The binder covers a shallow surface formed by several helices of the target and the loops between them. Aromatic side chains give this surface much of its area, while acidic and amide side chains and exposed backbone offer partners for charge and hydrogen bonds. The target is a Sel1 repeat family protein from Thiothrix, and the sequence shown may be one domain of it. The binder is a 63-residue minibinder that meets the surface with two helices and the start of the loop that follows.

Target sequence: MSKFPLLAFLVVFSVSANESPPTSPVPTPTNEIILDLQSEDPYVQNNLGWKYESGNGVPRNDSEAVKWFRKSAEQGNPYGQFNLGWMYENGRGIPHDLTQARQWYQRAATQGLGYAQEAMLRLGQQ

Starting binder sequence: MTPEERERLDAIRAREVRKFLANLPKLTPEEQKRRYYNLAGAETRPGRPAPPTFEALKRAAGE

Predicted structure:
Amino acid sequence: MSKFPLLAFLVVFSVSANESPPTSPVPTPTNEIILDLQSEDPYVQNNLGWKYESGNGVPRNDSEAVKWFRKSAEQGNPYGQFNLGWMYENGRGIPHDLTQARQWYQRAATQGLGYAQEAMLRLGQQ
Amino acid sequence: MTPEERERLDAIRAREVRKFLANLPKLTPEEQKRRYYNLAGAETRPGRPAPPTFEALKRAAGE
């Protein structure tokens, strides 16, 4: 039995049958947000940026999302670098700037993040 | 999204998921959750299919 049919089957079932990704109908507790705001863990900072971008537990605020993605990115988290690059590419919470977007994507791509490598290829085709 | 872009992104997703699953045994449950949401956030950018749930990925890794 090949891994491909099982993996593809599991992924399709998971997407169509299971919980939505990090959007929760249950409100995020105030204490969790307060702890997140105090964290220096770059993975927590990136997740906080995502919470502001999506309005999860806080009112949606792209400028705050950029701030937290930047904190994470400056600590070398490739997901933070990718997300900051994406905000620059799309002018979300920060003025549109493809030079900055490519620079942040490059840092994440150098760390092996495939999404950032793809983003650089896409931007290089402009 | 073009079909070619989708095929590339699907391949990238599969590779990133395999890397995440390979690291799970090295992480505490809290670290696993933090890393999962970092991965899921990157995958939820507009035009991409929803990522698998954390529970589905753990089942695939440890069934």

All structures here are modelled, and each stated effect on binding comes from a computed estimate of the interface, not from an experiment. Whether any of these designs binds in reality is unknown.

In the starting model, helix 1 of the binder lies along one end of the site. R8 forms a salt bridge with target E118, L9 and I12 rest against the same region, and the side chains of E16 and K19 hydrogen-bond to the backbone of target G114 and G112. Helix 2 crosses the rest. R34 pairs with target D41, R35 lies on target Y43, and N38 hydrogen-bonds with target N46, N47 and N77 and with the backbone of Y43. L39 and A42 meet target Y79, E43 meets target Y115, and R45 forms a salt bridge with target E53. This design is the first incumbent.

## Mutant 1: L to I at position 39

The mutant with L to I at position 39 shows plainly reduced predicted binding to the target, so the incumbent stays. L39 sits on helix 2, where its side chain lies against target Y79. With I39 the model settles on no reliable arrangement, so no new contacts can be read. Both side chains are greasy and similar in size, so the difference in shape may matter, though the contacts cannot confirm it.

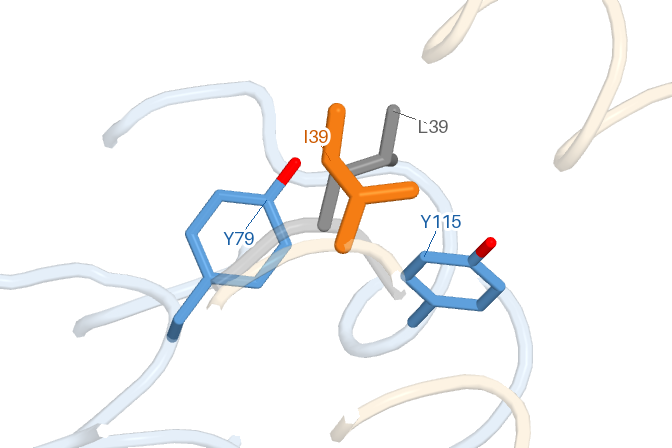
L to I at position 39, with the old side chain gray, the new one orange, and target residues Y79 and Y115 blue. Dashes in these pictures mark polar contacts in a single prediction; only those that persist from model to model count as bonds in the text.

## Mutant 2: R to I at position 45

Predicted affinity for the target after R to I at position 45: plainly reduced, and the incumbent is kept. R45, near the end of helix 2, forms a salt bridge with target E53, hydrogen-bonds to target N83 and lies against target W86. The I45 model gives no dependable pose. An uncharged, nonpolar side chain cannot replace the salt bridge or the hydrogen bond, which probably contributes to the loss.

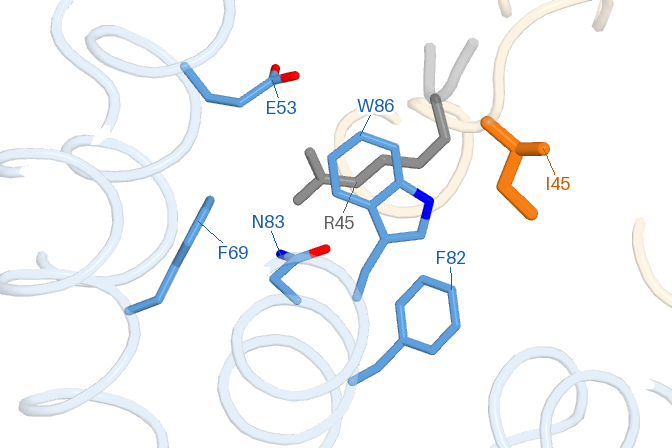
R to I at position 45, shown with target residues E53, F69, F82, N83 and W86.

## Mutant 3: L to T at position 39

Should the binder carry T in place of L at position 39, its affinity for the target is expected to fall plainly. The incumbent remains. The starting L39 again supplies the contact with target Y79, and the T39 model again lacks a trustworthy placement. T is smaller and more polar than L, so it likely offers the aromatic ring a poorer nonpolar surface.

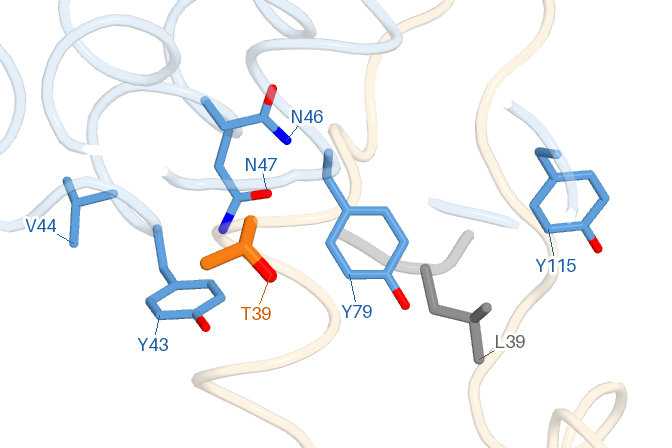
L to T at position 39, laid onto the earlier design's pose, with target residues Y43, V44, N46, N47, Y79 and Y115.

## Mutant 4: R to I at position 34

The predicted affinity of the mutant with R to I at position 34 increases plainly, and it becomes the incumbent. On helix 2, R34 forms a salt bridge with target D41 and touches target V44. I34 gives up the salt bridge but lies against both Y43 and V44 of the target. The hydrogen bond from the binder's own backbone at this position to target N47 remains. A nonpolar side chain probably suits this patch better than a charged one, enough to outweigh the lost pairing.

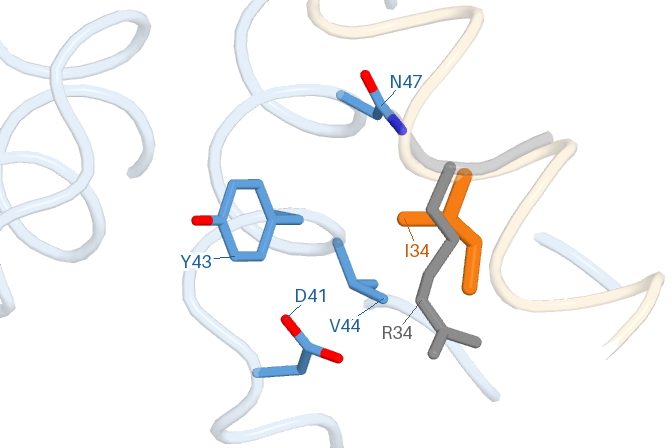
R to I at position 34, shown with target residues D41, Y43, V44 and N47.

## Mutant 5: I to W at position 12

Engagement of the target by the mutant with I to W at position 12 is predicted to wane severely, leaving the incumbent in place. I12, on helix 1, nestles against target G114, Y115 and E118. With W12 no pose is reliable enough to describe. W is much larger than I, so crowding is a reasonable inference.

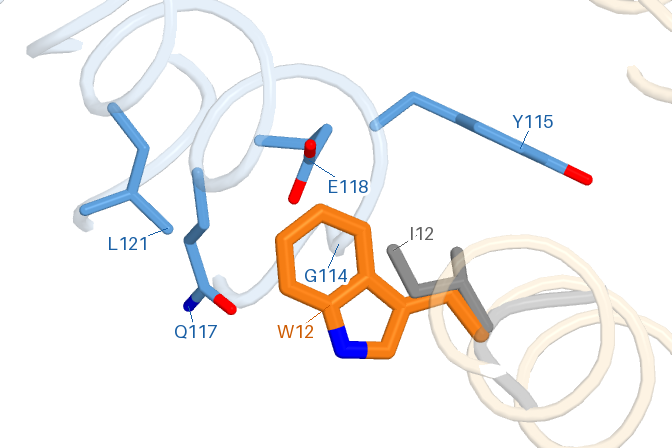
I to W at position 12, laid onto the earlier design's pose, with target residues G114, Y115, Q117, E118 and L121.

## Mutant 6: R to A at position 35 and R to M at position 45

The mutant combining R to A at position 35 with R to M at position 45 shows far weaker predicted binding to the target, and the incumbent stands. In the incumbent, R35 lies on target Y43, while R45 pairs with target E53, hydrogen-bonds to N83 and contacts F82 and W86. The double mutant yields no confident arrangement. It removes two positive charges together, and this result cannot divide the loss between them.

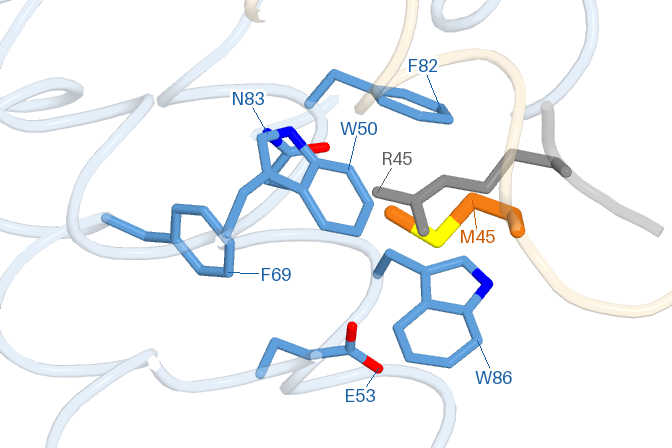
R to M at position 45, from the double mutant, shown with target residues W50, E53, F69, F82, N83 and W86.

## Mutant 7: E to R at position 16 and R to H at position 35

Predicted affinity for the target after E to R at position 16 and R to H at position 35: greatly reduced, so the incumbent is unchanged. E16, on helix 1, uses its side chain to hydrogen-bond to the backbone of target G114 and also touches Y115. R35 rests on target Y43. Neither replacement has a pose that can be trusted. The charge reversal at position 16 may be harmful, but the pair does not isolate it.

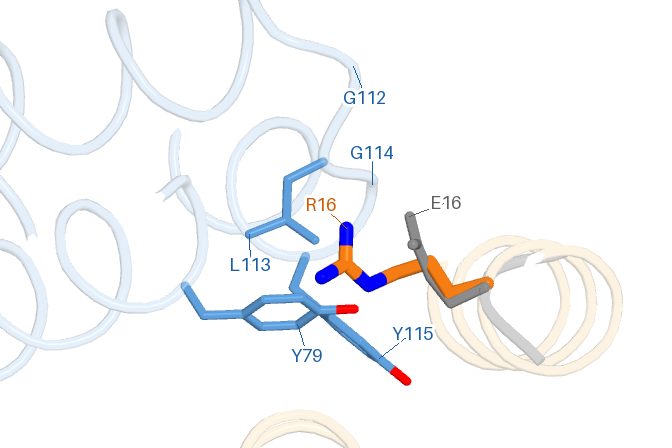
E to R at position 16, laid onto the earlier design's pose, with target residues Y79, G112, L113, G114 and Y115.

## Mutant 8: Y to E at position 37

Should the binder carry E in place of Y at position 37, its affinity for the target is predicted to rise plainly. This mutant becomes the incumbent. Y37, on helix 2, makes only slight contact with target N47, whereas E37 hydrogen-bonds to it. There are costs: E37 sits near the like-charged E32 of the target, and binder R48 loses its contact with target Y115. The new polar contact with N47 plausibly helps outweigh them.

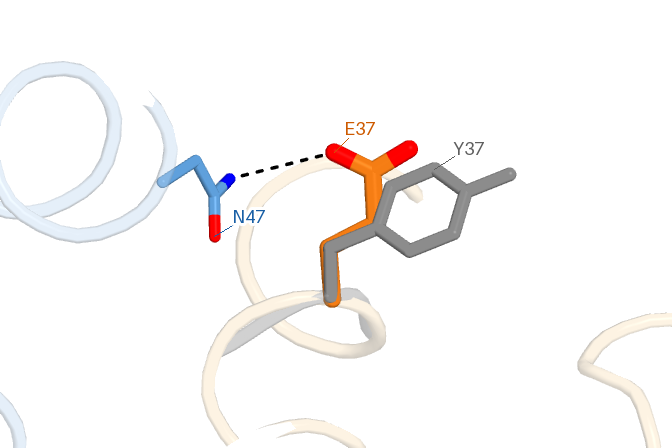
Y to E at position 37, shown with target residue N47.

## Mutant 9: E to N at position 16

The predicted affinity of the mutant with E to N at position 16 decreases sharply, and the incumbent holds. E16 keeps its hydrogen bond to the backbone of target G114 and its contact with Y115; N16 has no dependable pose. N is polar but shorter and uncharged, so polarity alone does not seem to be enough here.

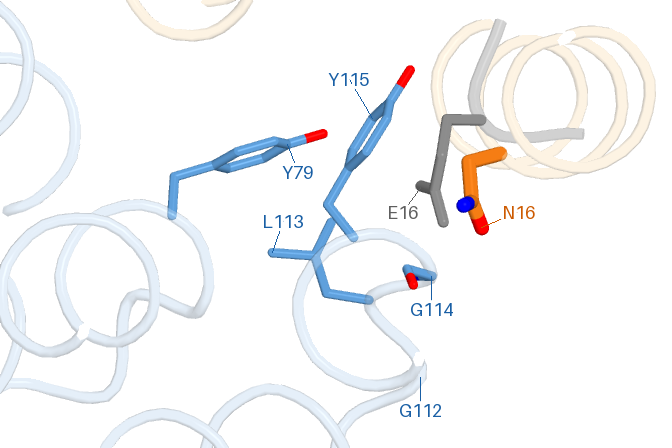
E to N at position 16, laid onto the earlier design's pose, with target residues Y79, G112, L113, G114 and Y115.

## Mutant 10: E to M at position 37

Engagement of the target by the mutant with E to M at position 37 is predicted to persist about unchanged, and the incumbent is retained. M37 replaces the hydrogen bond to target N47 with nonpolar contact against the same residue. It also removes the negative charge near target E32, and binder P46 gains contact with target W86. These changes may roughly balance the lost hydrogen bond.

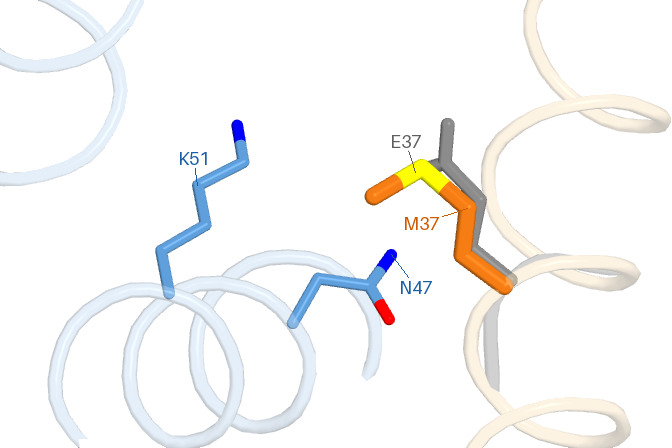
E to M at position 37, shown with target residues N47 and K51.

## Mutant 11: L to S at position 39

The mutant with L to S at position 39 shows severely reduced predicted binding to the target. The incumbent stays. L39 covers part of target Y79, and S39 gives no interpretable pose. S is small and polar, so it probably supplies too little nonpolar surface beside the aromatic ring.

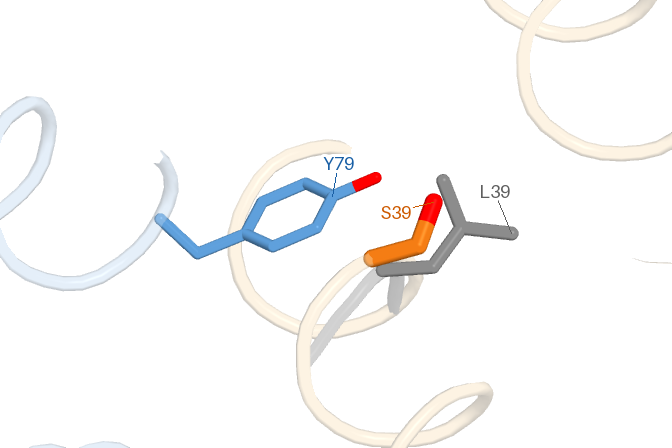
L to S at position 39, shown with target residue Y79.

## Mutant 12: R to M at position 45

Predicted affinity for the target after R to M at position 45: plainly reduced, with the incumbent kept. This mutation is now tested alone, and its contacts can be read. M45 still lies against target F82 and W86, but loses W50, the salt bridge with E53 and the hydrogen bond to N83. Binder R48 regains contact with target Y115. Nonpolar contact apparently does not make up for the lost charge and polar pairing.

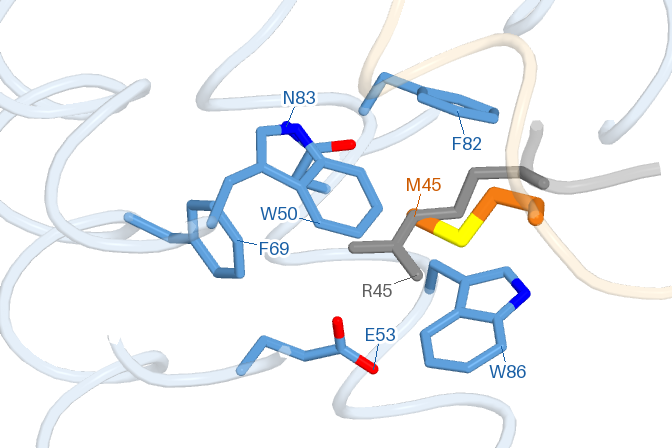
R to M at position 45, tested alone, shown with target residues W50, E53, F69, F82, N83 and W86.

## Mutant 13: E to P at position 16

Should the binder carry P in place of E at position 16, its affinity for the target is predicted to fall steeply. The incumbent remains. The side chain of E16 bonds to the backbone of target G114, and P has no acidic group to do the same. P also tends to disrupt helices, which may add to the damage, but the model offers no reliable pose to check.

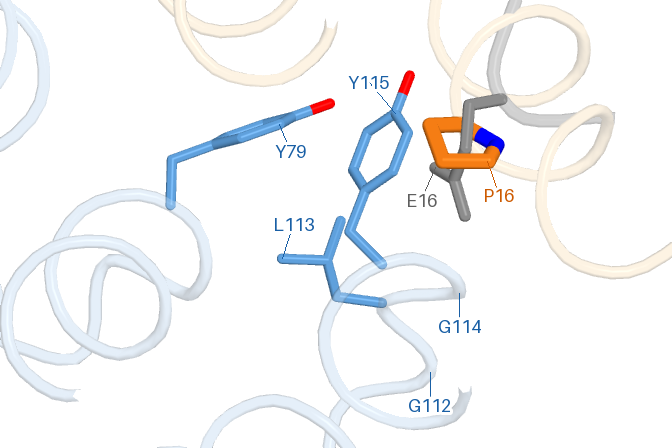
E to P at position 16, shown with target residues Y79, G112, L113, G114 and Y115.

## Mutant 14: R to S at position 13 and E to M at position 43

The predicted affinity of the mutant with R to S at position 13 and E to M at position 43 increases plainly, making it the incumbent. R13, on helix 1, has only a marginal contact with target Y115; S13 hydrogen-bonds to it. On helix 2, E43 both hydrogen-bonds to Y115 and lies against it, while M43 keeps only the second contact. The whole pose also shifts. A nonpolar side chain may suit the aromatic ring, but the gain cannot be assigned to either mutation.

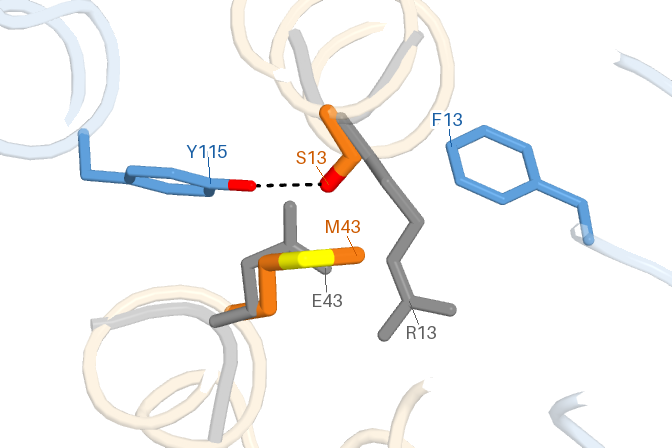
R to S at position 13 and E to M at position 43, with the old binder laid onto the new pose, and target residues F13 and Y115.

## Mutant 15: R to L at position 15 and A to S at position 42

Engagement of the target by the mutant with R to L at position 15 and A to S at position 42 is predicted to wane drastically, so the incumbent stands. R15 only grazes target G114 and Q117, whereas A42 fits against Y79, F82 and Y115. The new model has no trustworthy pose. Adding polarity beside three aromatic rings may hurt, but the two changes are not separated.

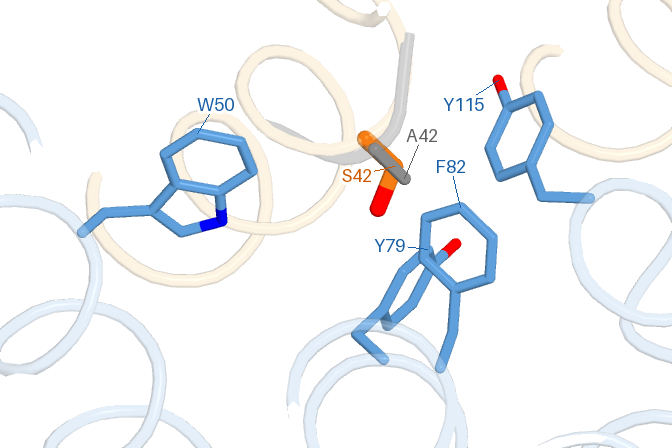
A to S at position 42, from the double mutant, shown with target residues W50, Y79, F82 and Y115.

## Mutant 16: S to M at position 13

The mutant with S to M at position 13 shows about unchanged predicted binding to the target, and the incumbent is retained. S13 hydrogen-bonds to target Y115, while M13 makes only faint contact with it, and the pose shifts. The hydrogen bond therefore seems not to be essential, though the contacts do not show what compensates.

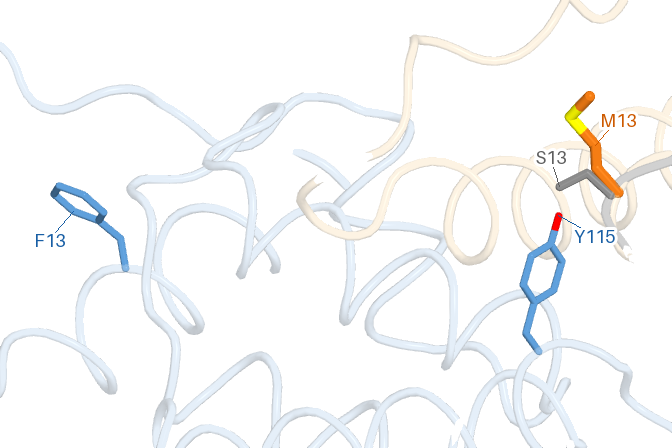
S to M at position 13, shown with target residues F13 and Y115.

## Mutant 17: A to F at position 42

Predicted affinity for the target after A to F at position 42: heavily reduced, and the incumbent stays. F42 keeps the contacts with target Y79, F82 and Y115 and adds L113, while binder R48 also reaches Y115. Yet the pose shifts, and three contacts disappear: I12 with target E118, E16 with Y115 and L39 with Y79. The larger side chain probably displaces its neighbors.

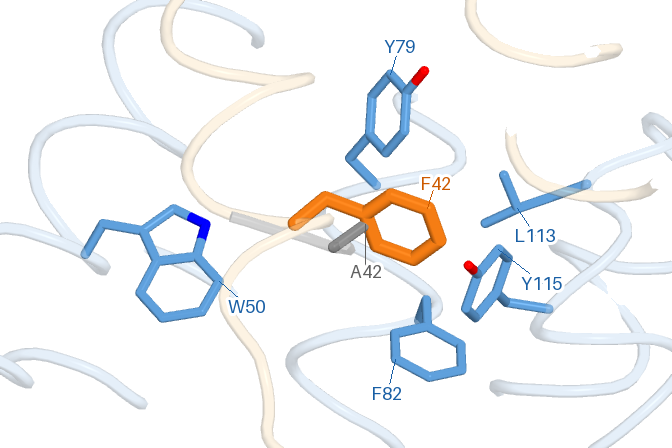
A to F at position 42, shown with target residues W50, Y79, F82, L113 and Y115.

## Mutant 18: R to A at position 35

Should the binder carry A in place of R at position 35, its affinity for the target is predicted to fall plainly. The incumbent holds. R35 rests on target Y43, but the short A35 has no lasting contact with the target. The pose moves, K19 loses its hydrogen bond to the backbone of target G112, L39 leaves Y79, and E37 comes close to the like-charged E32. Losing side-chain reach is the likely cause.

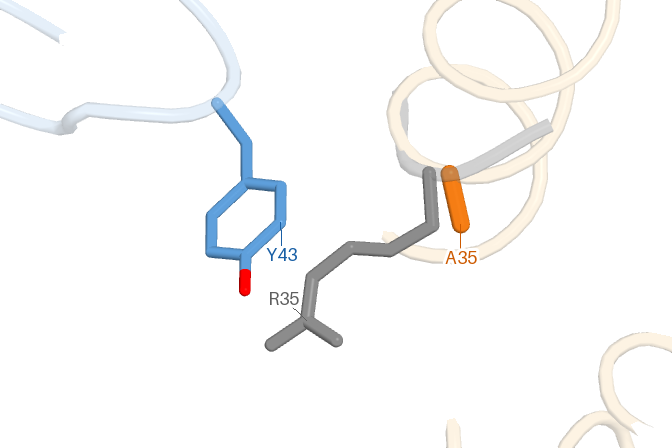
R to A at position 35, shown with target residue Y43.

## Mutant 19: R to Y at position 45 and T to H at position 53

The predicted affinity of the mutant with R to Y at position 45 and T to H at position 53 decreases sharply, leaving the incumbent in place. Y45 still lies against target W50 and W86 but loses F82, the salt bridge with E53 and the hydrogen bond to N83. Position 53, in a loop, has no steady target contact before or after, and the pose shifts. The lost charge at position 45 is a plausible cause, though the mutations are not tested separately.

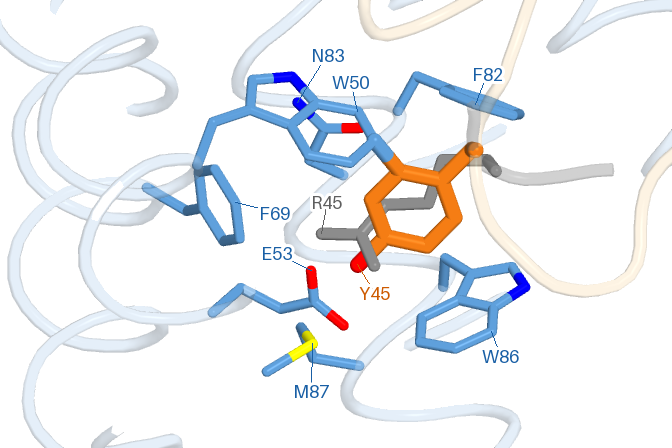
R to Y at position 45, from the double mutant, shown with target residues W50, E53, F69, F82, N83, W86 and M87.

## The final design

The last incumbent is the best design overall, and its predicted binding is far better than that of the starting design. It carries I34, E37, S13 and M43.

Final binder sequence: MTPEERERLDAISAREVRKFLANLPKLTPEEQKIRYENLAGAMTRPGRPAPPTFEALKRAAGE

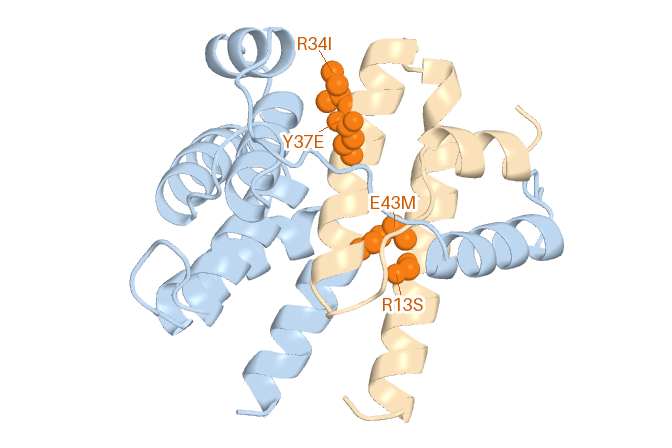
The whole final complex, with the target pale blue, the binder pale orange, and the side chains that differ from the start as orange spheres.

## What this target wants from a binder

On helix 1, the predictions favor a medium nonpolar side chain at position 12, against target G114 and Y115, and not a bulky W. At position 16 they favor E, whose side chain reaches the backbone of target G114. N and P both fare far worse there, and R does too, though only alongside a second mutation. Position 13 is tolerant: S and M come out about equal.

On helix 2, L is favored at position 39, beside target Y79; I, T and S all lose. Position 42 favors the small A among the aromatic residues. F is too disruptive, and S is doubtful because it was tested only in a pair. Position 34 favors nonpolar I over R, despite the nearby acidic D41. Position 37 accepts E or M. M at position 43 is promising but unproven alone.

Two arginines deserve to be kept. R35 covers target Y43, and replacing it with A costs predicted affinity. R45 joins charge, hydrogen bonding and aromatic contact at target E53, N83 and W86, and neither I nor M replaces it. R8, L9, K19 and N38 also make contacts in the final model, but no mutation tests them, so their importance remains an inference.

The broad lesson is to match each patch separately: nonpolar side chains of the right size beside the aromatic residues, and charged or polar ones where the target offers a partner. Extra bulk can add contacts and still weaken the predicted interface as a whole.